# Shaping a nanobody against a cyanobacterial helix-turn-helix protein

The surface this nanobody covers is a patch of helices and loops, where leucine, valine and alanine side chains lie among polar and charged ones. It belongs to a helix-turn-helix domain protein from Cyanobacteriota. All structures and effects described here come from computer predictions of the interface, not from measurements.

Target sequence: MVNMVKKKREVDAPESPLKVLRRKVQLTQEQLAKLLGVSTRAVQAWEGGEYQPSLTIPQIKALCRALNCSLEDLPDELGTPKRSPEEET

Starting nanobody: QVQLQESGGGLVQAGGSLRLSCAASGYDLSDSVVGWYRQAPGKEREFVAAILVTGLRTYADSVKGRFTISRDNAKNTVYLQMNSLKPEDTAVYYCAAFRWRSGTPYDYWGQGTQVTVSS

Predicted structure:
């Protein structure tokens, strides 16, 4: 049972968890990219579903620090889930 | 068990100031992503301001330069200082905290506090 009145977000095509957070606090893709130490193009590709984030350990630590969470608190997929990349089964 | 409580709303004349507070119980706001949102009658809820754990602050364009979000870790409280208030700032103001747990995003919301700006 989750805390208080709470519901898990539902989408027809799942949105990137990073995009949802970014929009909630009105970060630009550029600002999120700077926070994570990646290019703006990488953030665009993640949110557009082109491929999943490939983060280094320092980048994961930066994300966890910004969100004050453990690695176990992060979703397994940070980008937009779909049948990508094309090599996926 | 997680409860957010807004306070500091009220009636104020245009050009005036108010400071809203968001206090939490059962949850540590000092290490949380926290935002302020507002909803006027007949309109959709809109973003006002947010503060990330790193201290990065973001604001809606309509409030930049007039509103300041801040955090007081000792009191487990987040504030919204609202200056140069305008009638269009009239709304119910909500604070919200965001966290991820076991891969699931959670949003926690307060009940809201009314801000009314008279001309």
């Amino acid at each position: 049972m989750v805390n208080m009145v709470k519901k898990k977000r539902e989408v027809d095509a799942p949105e990137s968890p990073l995009k949802v957070l970014r929009r909630k606090v009105q970060l630009t893709q550029e600002q999120l990219a700077k926070l994570l130490g990646v290019s703006t193009r990488a953030v665009q590709a993640w949110e557009g579903g082109e491929y999943q984030p490939s983060l280094t350990i320092p980048q994961i630590k930066a994300l966890c620090r910004a969100l004050n969470c453990s690695l176990e608190d992060l979703p397994d997929e940070l980008g937009t889930p779909k049948r990508s990349p094309e090599e996926e089964t | 068990q997680v409860q957010l409580q807004e306070s500091g709303g009220g009636l104020v004349q245009a050009g005036g100031s108010l400071r809203l507070s968001c206090a939490a119980s059962g949850y540590d706001l000092s290490d949380s992503v926290v935002g302020w949102y507002r909803q006027a009658p007949g309109k959709e809820r809109e973003f006002v301001a947010a503060i990330l754990v790193t201290g990065l602050r973001t604001y809606a364009d309509s409030v930049k330069g007039r509103f300041t979000i801040s955090r007081d870790n000792a009191k487990n409280t987040v504030y919204l200082q609202m200056n140069s208030l305008k009638p269009e700032d009239t709304a119910v103001y909500y604070c919200a905290a965001f966290r991820w747990r076991s891969g699931t995003p959670y949003d926690y919301w307060g009940q809201g506090t009314q801000v009314t700006v008279s001309s």

Each candidate is made from the incumbent, the best design so far, and is compared with it. Residues are numbered sequentially along each chain, not by an antibody scheme. They belong to the nanobody unless marked as the target's, and CDR1, CDR2 and CDR3 are its three variable loops.

1. What does W100L, a smaller hydrophobic side chain in CDR3, do to the starting design? It makes a poorer predicted binder. Neither version can be placed reliably on the target, so no particular contact explains the difference.

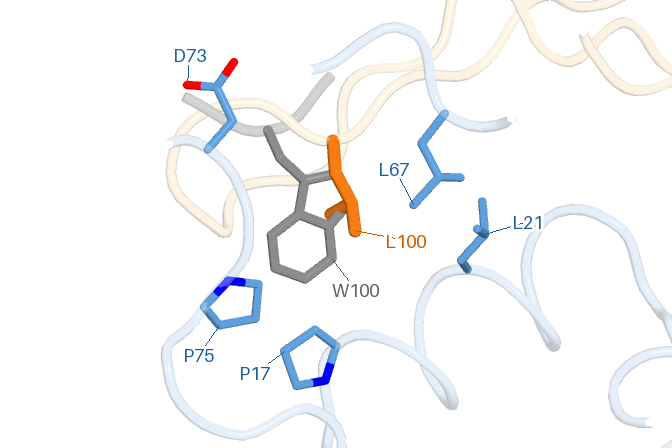
W100L with target P17, L21, L67, D73 and P75; close-ups show the old side chain in gray, the new in orange and target residues in blue. Dashes in these pictures mark polar contacts in a single prediction; the text follows the consensus of the predictions, so the two can differ.

2. How does G103K, also in CDR3, fare? It ranks lower. Lysine adds a charge and restricts a backbone that glycine leaves flexible, but with both complexes uncertain, neither effect can be singled out.

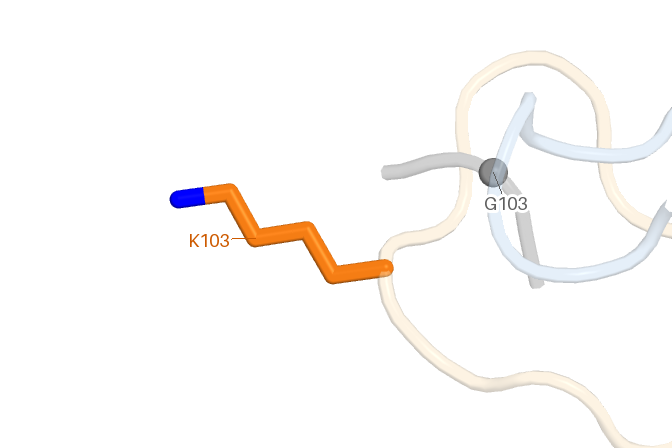
G103K, with the old binder laid onto the new pose and no target residue near enough to draw.

3. What if T54L in CDR2 joins W100L and Y106I in CDR3? The trio comes out behind in the prediction. All three changes install branched, nonpolar side chains, yet the binding geometry remains unresolved and their separate effects are unknown.

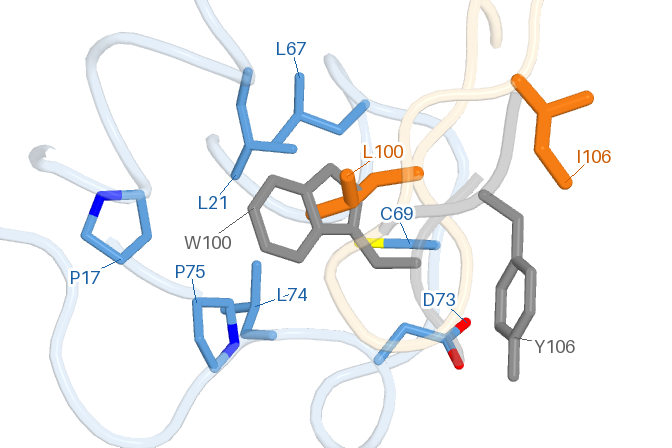
W100L and Y106I with target P17, L21, L67, C69, D73, L74 and P75.

4. Does T58L in CDR2 make a difference? It is expected to reduce affinity. Leucine lacks threonine's hydroxyl, though without a dependable complex there is no telling whether a hydrogen bond is lost. The starting design remains the incumbent.

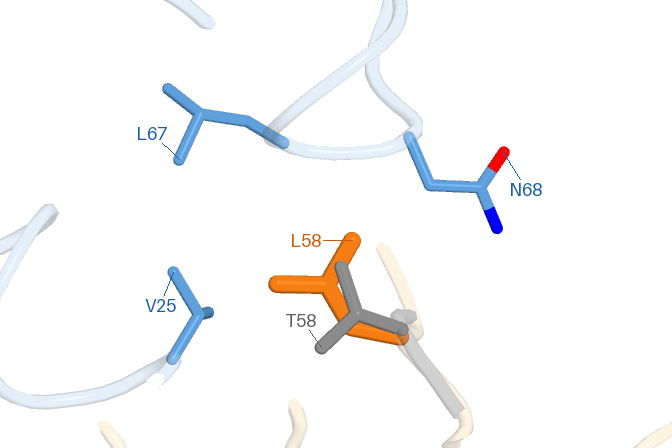
T58L with target V25, L67 and N68, the old binder laid onto the new pose.

5. What happens when S102G removes a CDR3 side chain? The candidate is a better predicted binder. The nanobody now takes up a well-defined position, with a backbone hydrogen bond from G102 to target D73. Glycine may let the loop bend in a way that serine resists. S102G is carried forward.

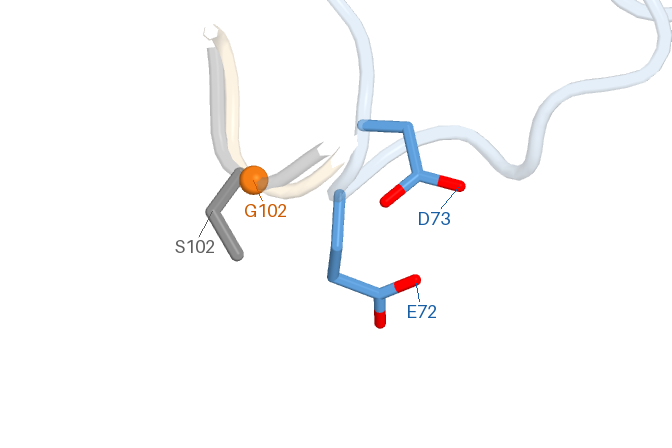
S102G with target E72 and D73.

6. How does CDR3 respond to D107W? The change is predicted to be severely damaging. D107 forms a salt bridge with target K24 and a main-chain hydrogen bond with target V5, whereas the tryptophan version has no reliable placement. Lost charge, added bulk or both could be responsible.

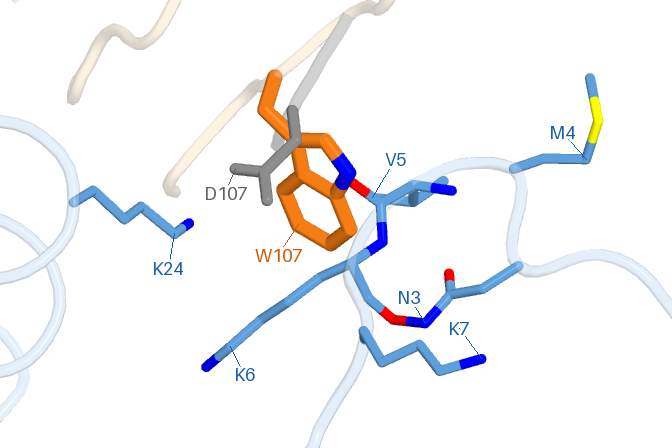
D107W laid onto the earlier design's pose, with target N3, M4, V5, K6, K7 and K24.

7. What follows from reversing a CDR3 charge with R101E? The candidate ranks lower. R101 only grazes target D73, yet with glutamate the complex becomes uncertain. Repulsion between two neighboring carboxylates is a plausible cause.

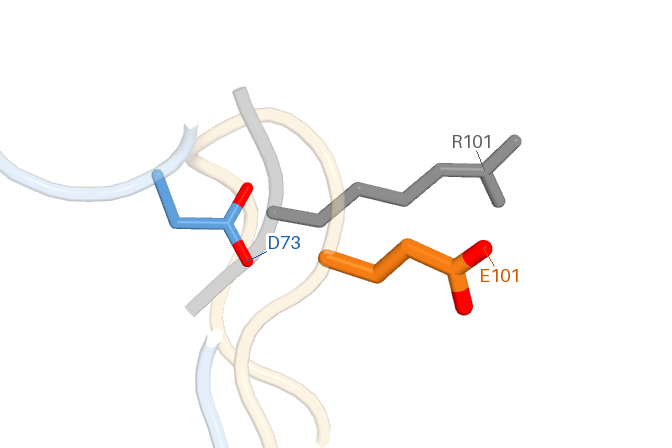
R101E with target D73.

8. How do T54L and T58N in CDR2 combine with T104E in CDR3? They give a poorer predicted binder. In the incumbent, T54 rests on target A66, T58 hydrogen-bonds to the backbone of target V25 and touches target L27, and T104 brushes target D73. The candidate cannot be positioned with confidence. Another acid near target D73 may contribute, but no change is isolated.

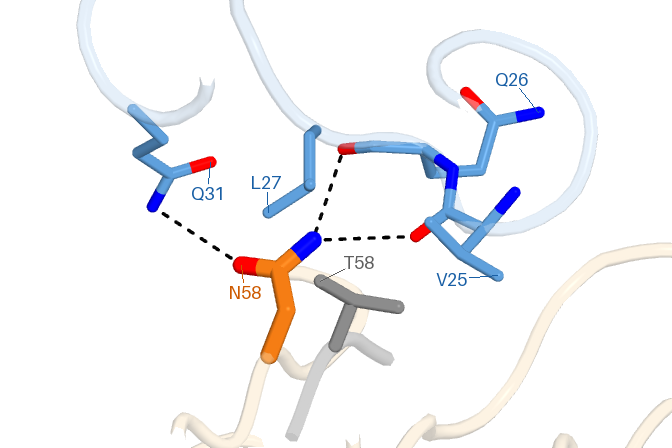
T58N with target V25, Q26, L27 and Q31.

9. What does A50R do in CDR2? It is expected to reduce affinity sharply. The alanine methyl sits against target V25, and with arginine the complex loses its definition. A long, charged side chain probably cannot fit this close nonpolar contact.

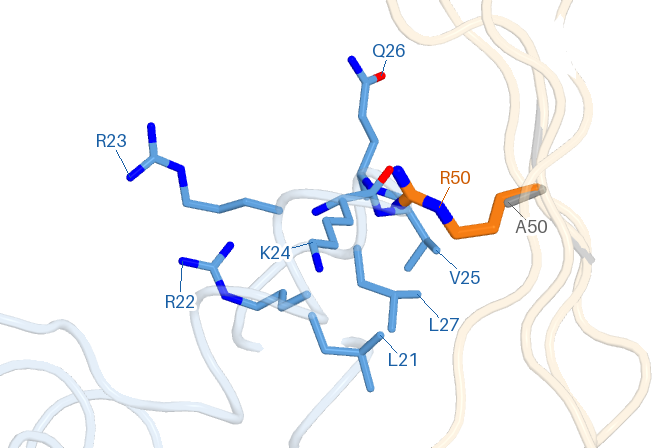
A50R laid onto the earlier design's pose, with target L21 through L27.

10. How does W100L behave now that CDR3 carries G102? It comes out far behind in the prediction. W100 spreads over target P17, L18, L67, L74, P75 and L78, while the leucine version finds no convincing position. Leucine appears to be a poor substitute on this nonpolar patch, at least in the present design.

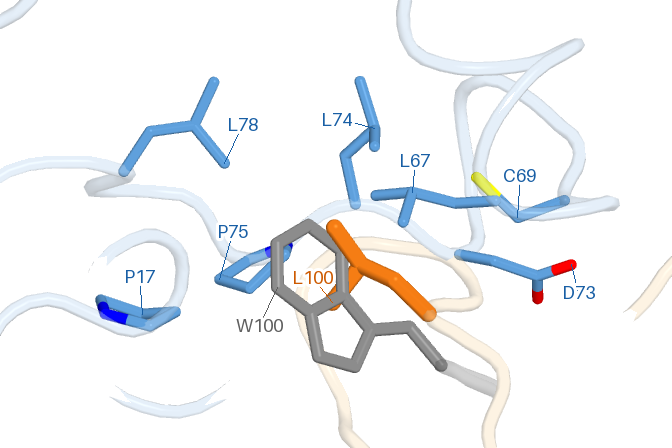
W100L laid onto the earlier design's pose, with target P17, L67, C69, D73, L74, P75 and L78.

11. What comes of T54N, a polar exchange in CDR2? It is predicted to be advantageous. Both residues lie against target A66, so the difference shows up next door. V53 gains a main-chain hydrogen bond with target A66 and a contact with target N68, while L52 leaves target L27. Asparagine may favor a loop shape that aligns the two backbones. N54 joins G102 in the incumbent.

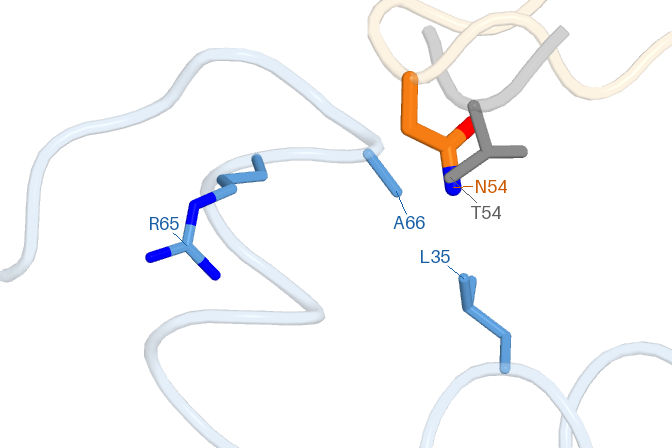
T54N with target L35, R65 and A66.

12. What if all three loops change at once, through D31N, V53G and W100I? The candidate is a far better predicted binder. N31 keeps the backbone hydrogen bond to target N68, and G53 keeps its bond with target A66, though both positions shed packing contacts. Where W100 reaches target P17, L21, L67, L74, P75 and L78, I100 meets just the first. Meanwhile N54 gains a main-chain bond with target R65, F98 reaches target L21, and P105 reaches target P17. Trimming may let the nanobody sit closer, but the credit belongs to the group, and all three changes are kept.

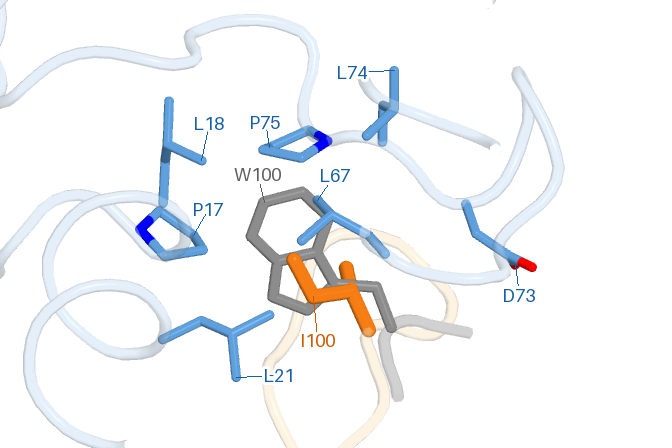
W100I with target P17, L18, L21, L67, D73, L74 and P75.

13. How does CDR3 do with F98L, I100V and D107H together? This candidate ranks lower. F98 lies across target L21, K24 and V25, whereas L98 merely skims the last two. Position 100 moves from target P17 to target L21, C69 and D73, and H107 touches target K24 without the salt bridge. V33 and P105 add contacts, but framework Y37 loses its hydrogen bond to the backbone of target K24, and F47 and A50 leave target V25. A looser hold there may outweigh the gains.

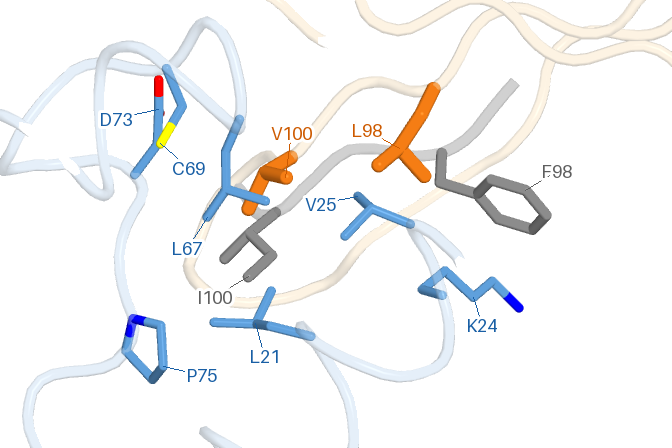
I100V and F98L with target L21, K24, V25, L67, C69, D73 and P75.

14. What does T58N do on its own in CDR2? It is expected to reduce affinity. Asparagine keeps the hydrogen bond to the backbone of target V25 and adds one to that of target Q26. However, threonine's contact with target L27 disappears, and F98 parts from target V25. The added bond seems not to repay the lost nonpolar packing.

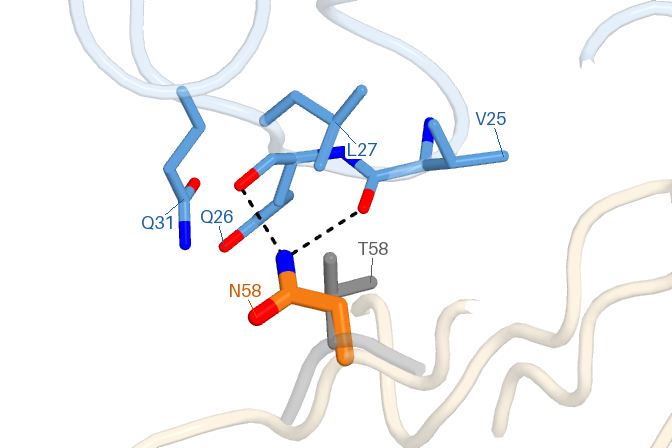
T58N with target V25, Q26, L27 and Q31.

15. What is the effect of N54M and T58Y in CDR2 with R101Y in CDR3? The set is predicted to be highly damaging. In the incumbent, N54 and T58 bond to the target backbone at R65 and V25, and R101 lightly touches target D73. None of this can be traced in the candidate's uncertain complex. Crowding in CDR2 is one possible cause.

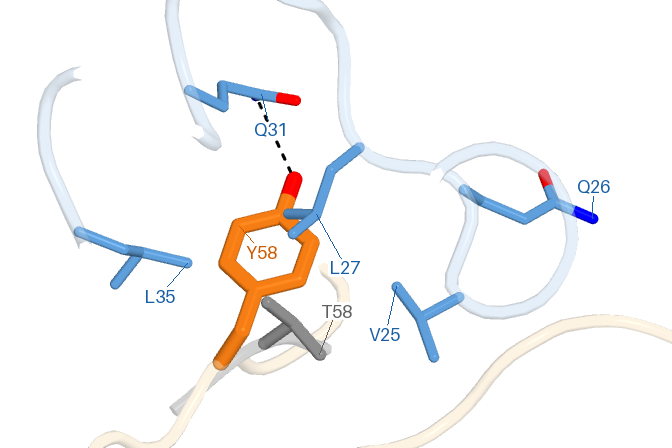
T58Y with target V25, Q26, L27, Q31 and L35.

16. How does V33P play out in CDR1? It ranks much lower. Proline contacts target L67 as valine does, but the nanobody shifts, so N54 loses its bond with target R65 and P105 leaves target P17. Proline's constrained backbone and missing amide hydrogen may distort the support for the other loops.

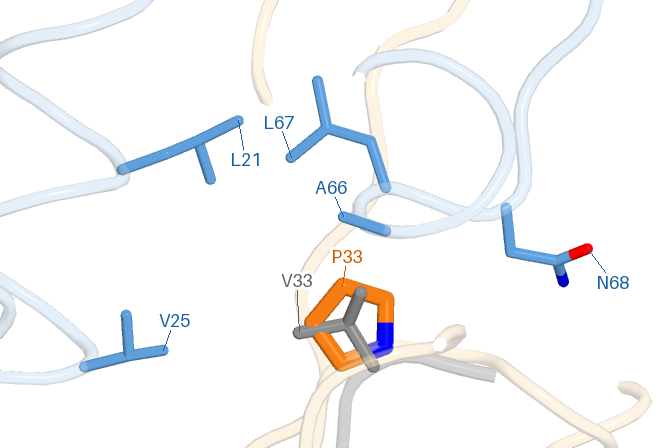
V33P with target L21, V25, A66, L67 and N68.

17. What does a larger ring, F98W, bring to CDR3? It yields a much poorer predicted binder. The ring stays on target L21 and K24 but trades target V25 for target L67. I100 picks up target D73, while T58 loses target L27 and P105 loses target P17. The extra bulk probably pushes other parts of the interface out of place.

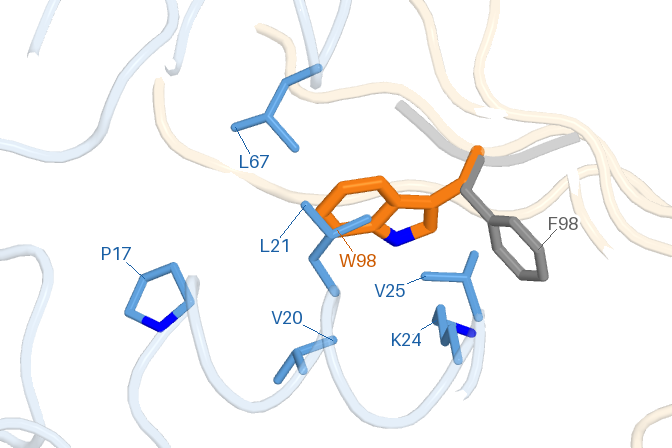
F98W with target P17, V20, L21, K24, V25 and L67.

18. And what of F98Y at the same position? It comes out behind in the prediction. Tyrosine meets target L21, K24 and V25 just as phenylalanine does, so the contacts do not explain the result. Partly burying a hydroxyl might carry a cost.

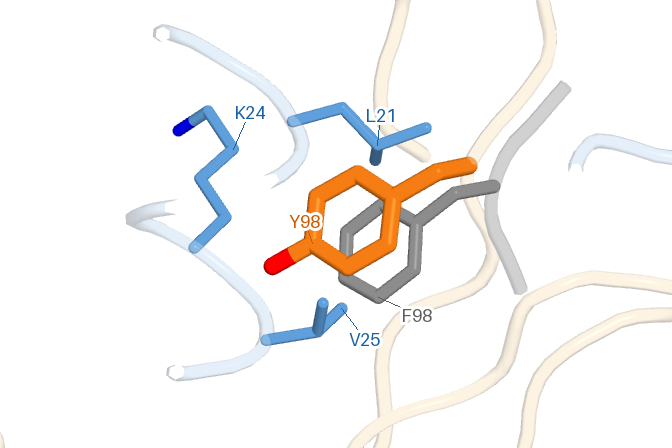
F98Y with target L21, K24 and V25.

19. How does P105L affect CDR3? It is expected to enhance affinity. Proline touches target P17 and V20, whereas leucine lies along target V20, L21 and K24. R101 also settles against target D73, while D107 loses its salt bridge with target K24. Fuller nonpolar coverage of the helix appears to more than offset that loss, and the change is kept.

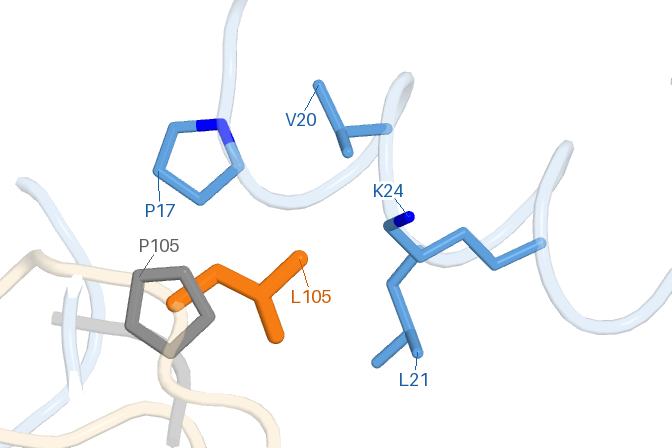
P105L with target P17, V20, L21 and K24.

Candidate 19 is the best design overall. It carries D31N, V53G, T54N, W100I, S102G and P105L, has a confidently modelled interface, and is a far better predicted binder than the starting nanobody.

Final sequence: QVQLQESGGGLVQAGGSLRLSCAASGYDLSNSVVGWYRQAPGKEREFVAAILGNGLRTYADSVKGRFTISRDNAKNTVYLQMNSLKPEDTAVYYCAAFRIRGGTLYDYWGQGTQVTVSS

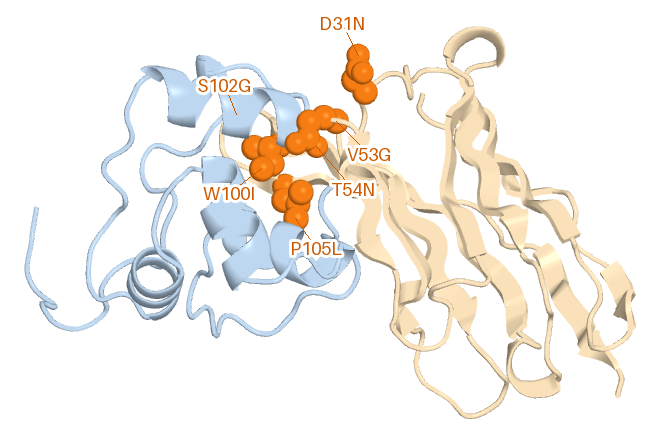
The whole final complex, with the target in pale blue, the nanobody in pale orange and side chains that differ from the start as orange spheres.

Against this target, the predictions favor closely fitted nonpolar side chains around target V20, L21, K24 and V25. Phenylalanine is preferred to tyrosine or tryptophan at position 98, leucine to proline at 105, and alanine to arginine at 50. F47 and L52 help enclose target V25, while V33 covers target L67. The hydroxyl-bearing Y37 and T58 bond to the target backbone, and threonine also supplies packing on target L27 that asparagine lacks.

The predictions also favor loops that bring their own backbone up to the target. N31, G53 and N54 hydrogen-bond to target N68, A66 and R65 respectively, and G102 and G103 to target D73, with R101 alongside. Glycine and asparagine probably suit these spots because they accommodate tight turns. Isoleucine at 100 is supported only in company with N31 and G53, since leucine alone ranks below tryptophan.

The changes to avoid, on these predictions, are acids near target D73, proline at 33, and large side chains at 50 or 107. Extra hydrogen bonds and salt bridges appear less valuable here than a snug fit along the target's helices.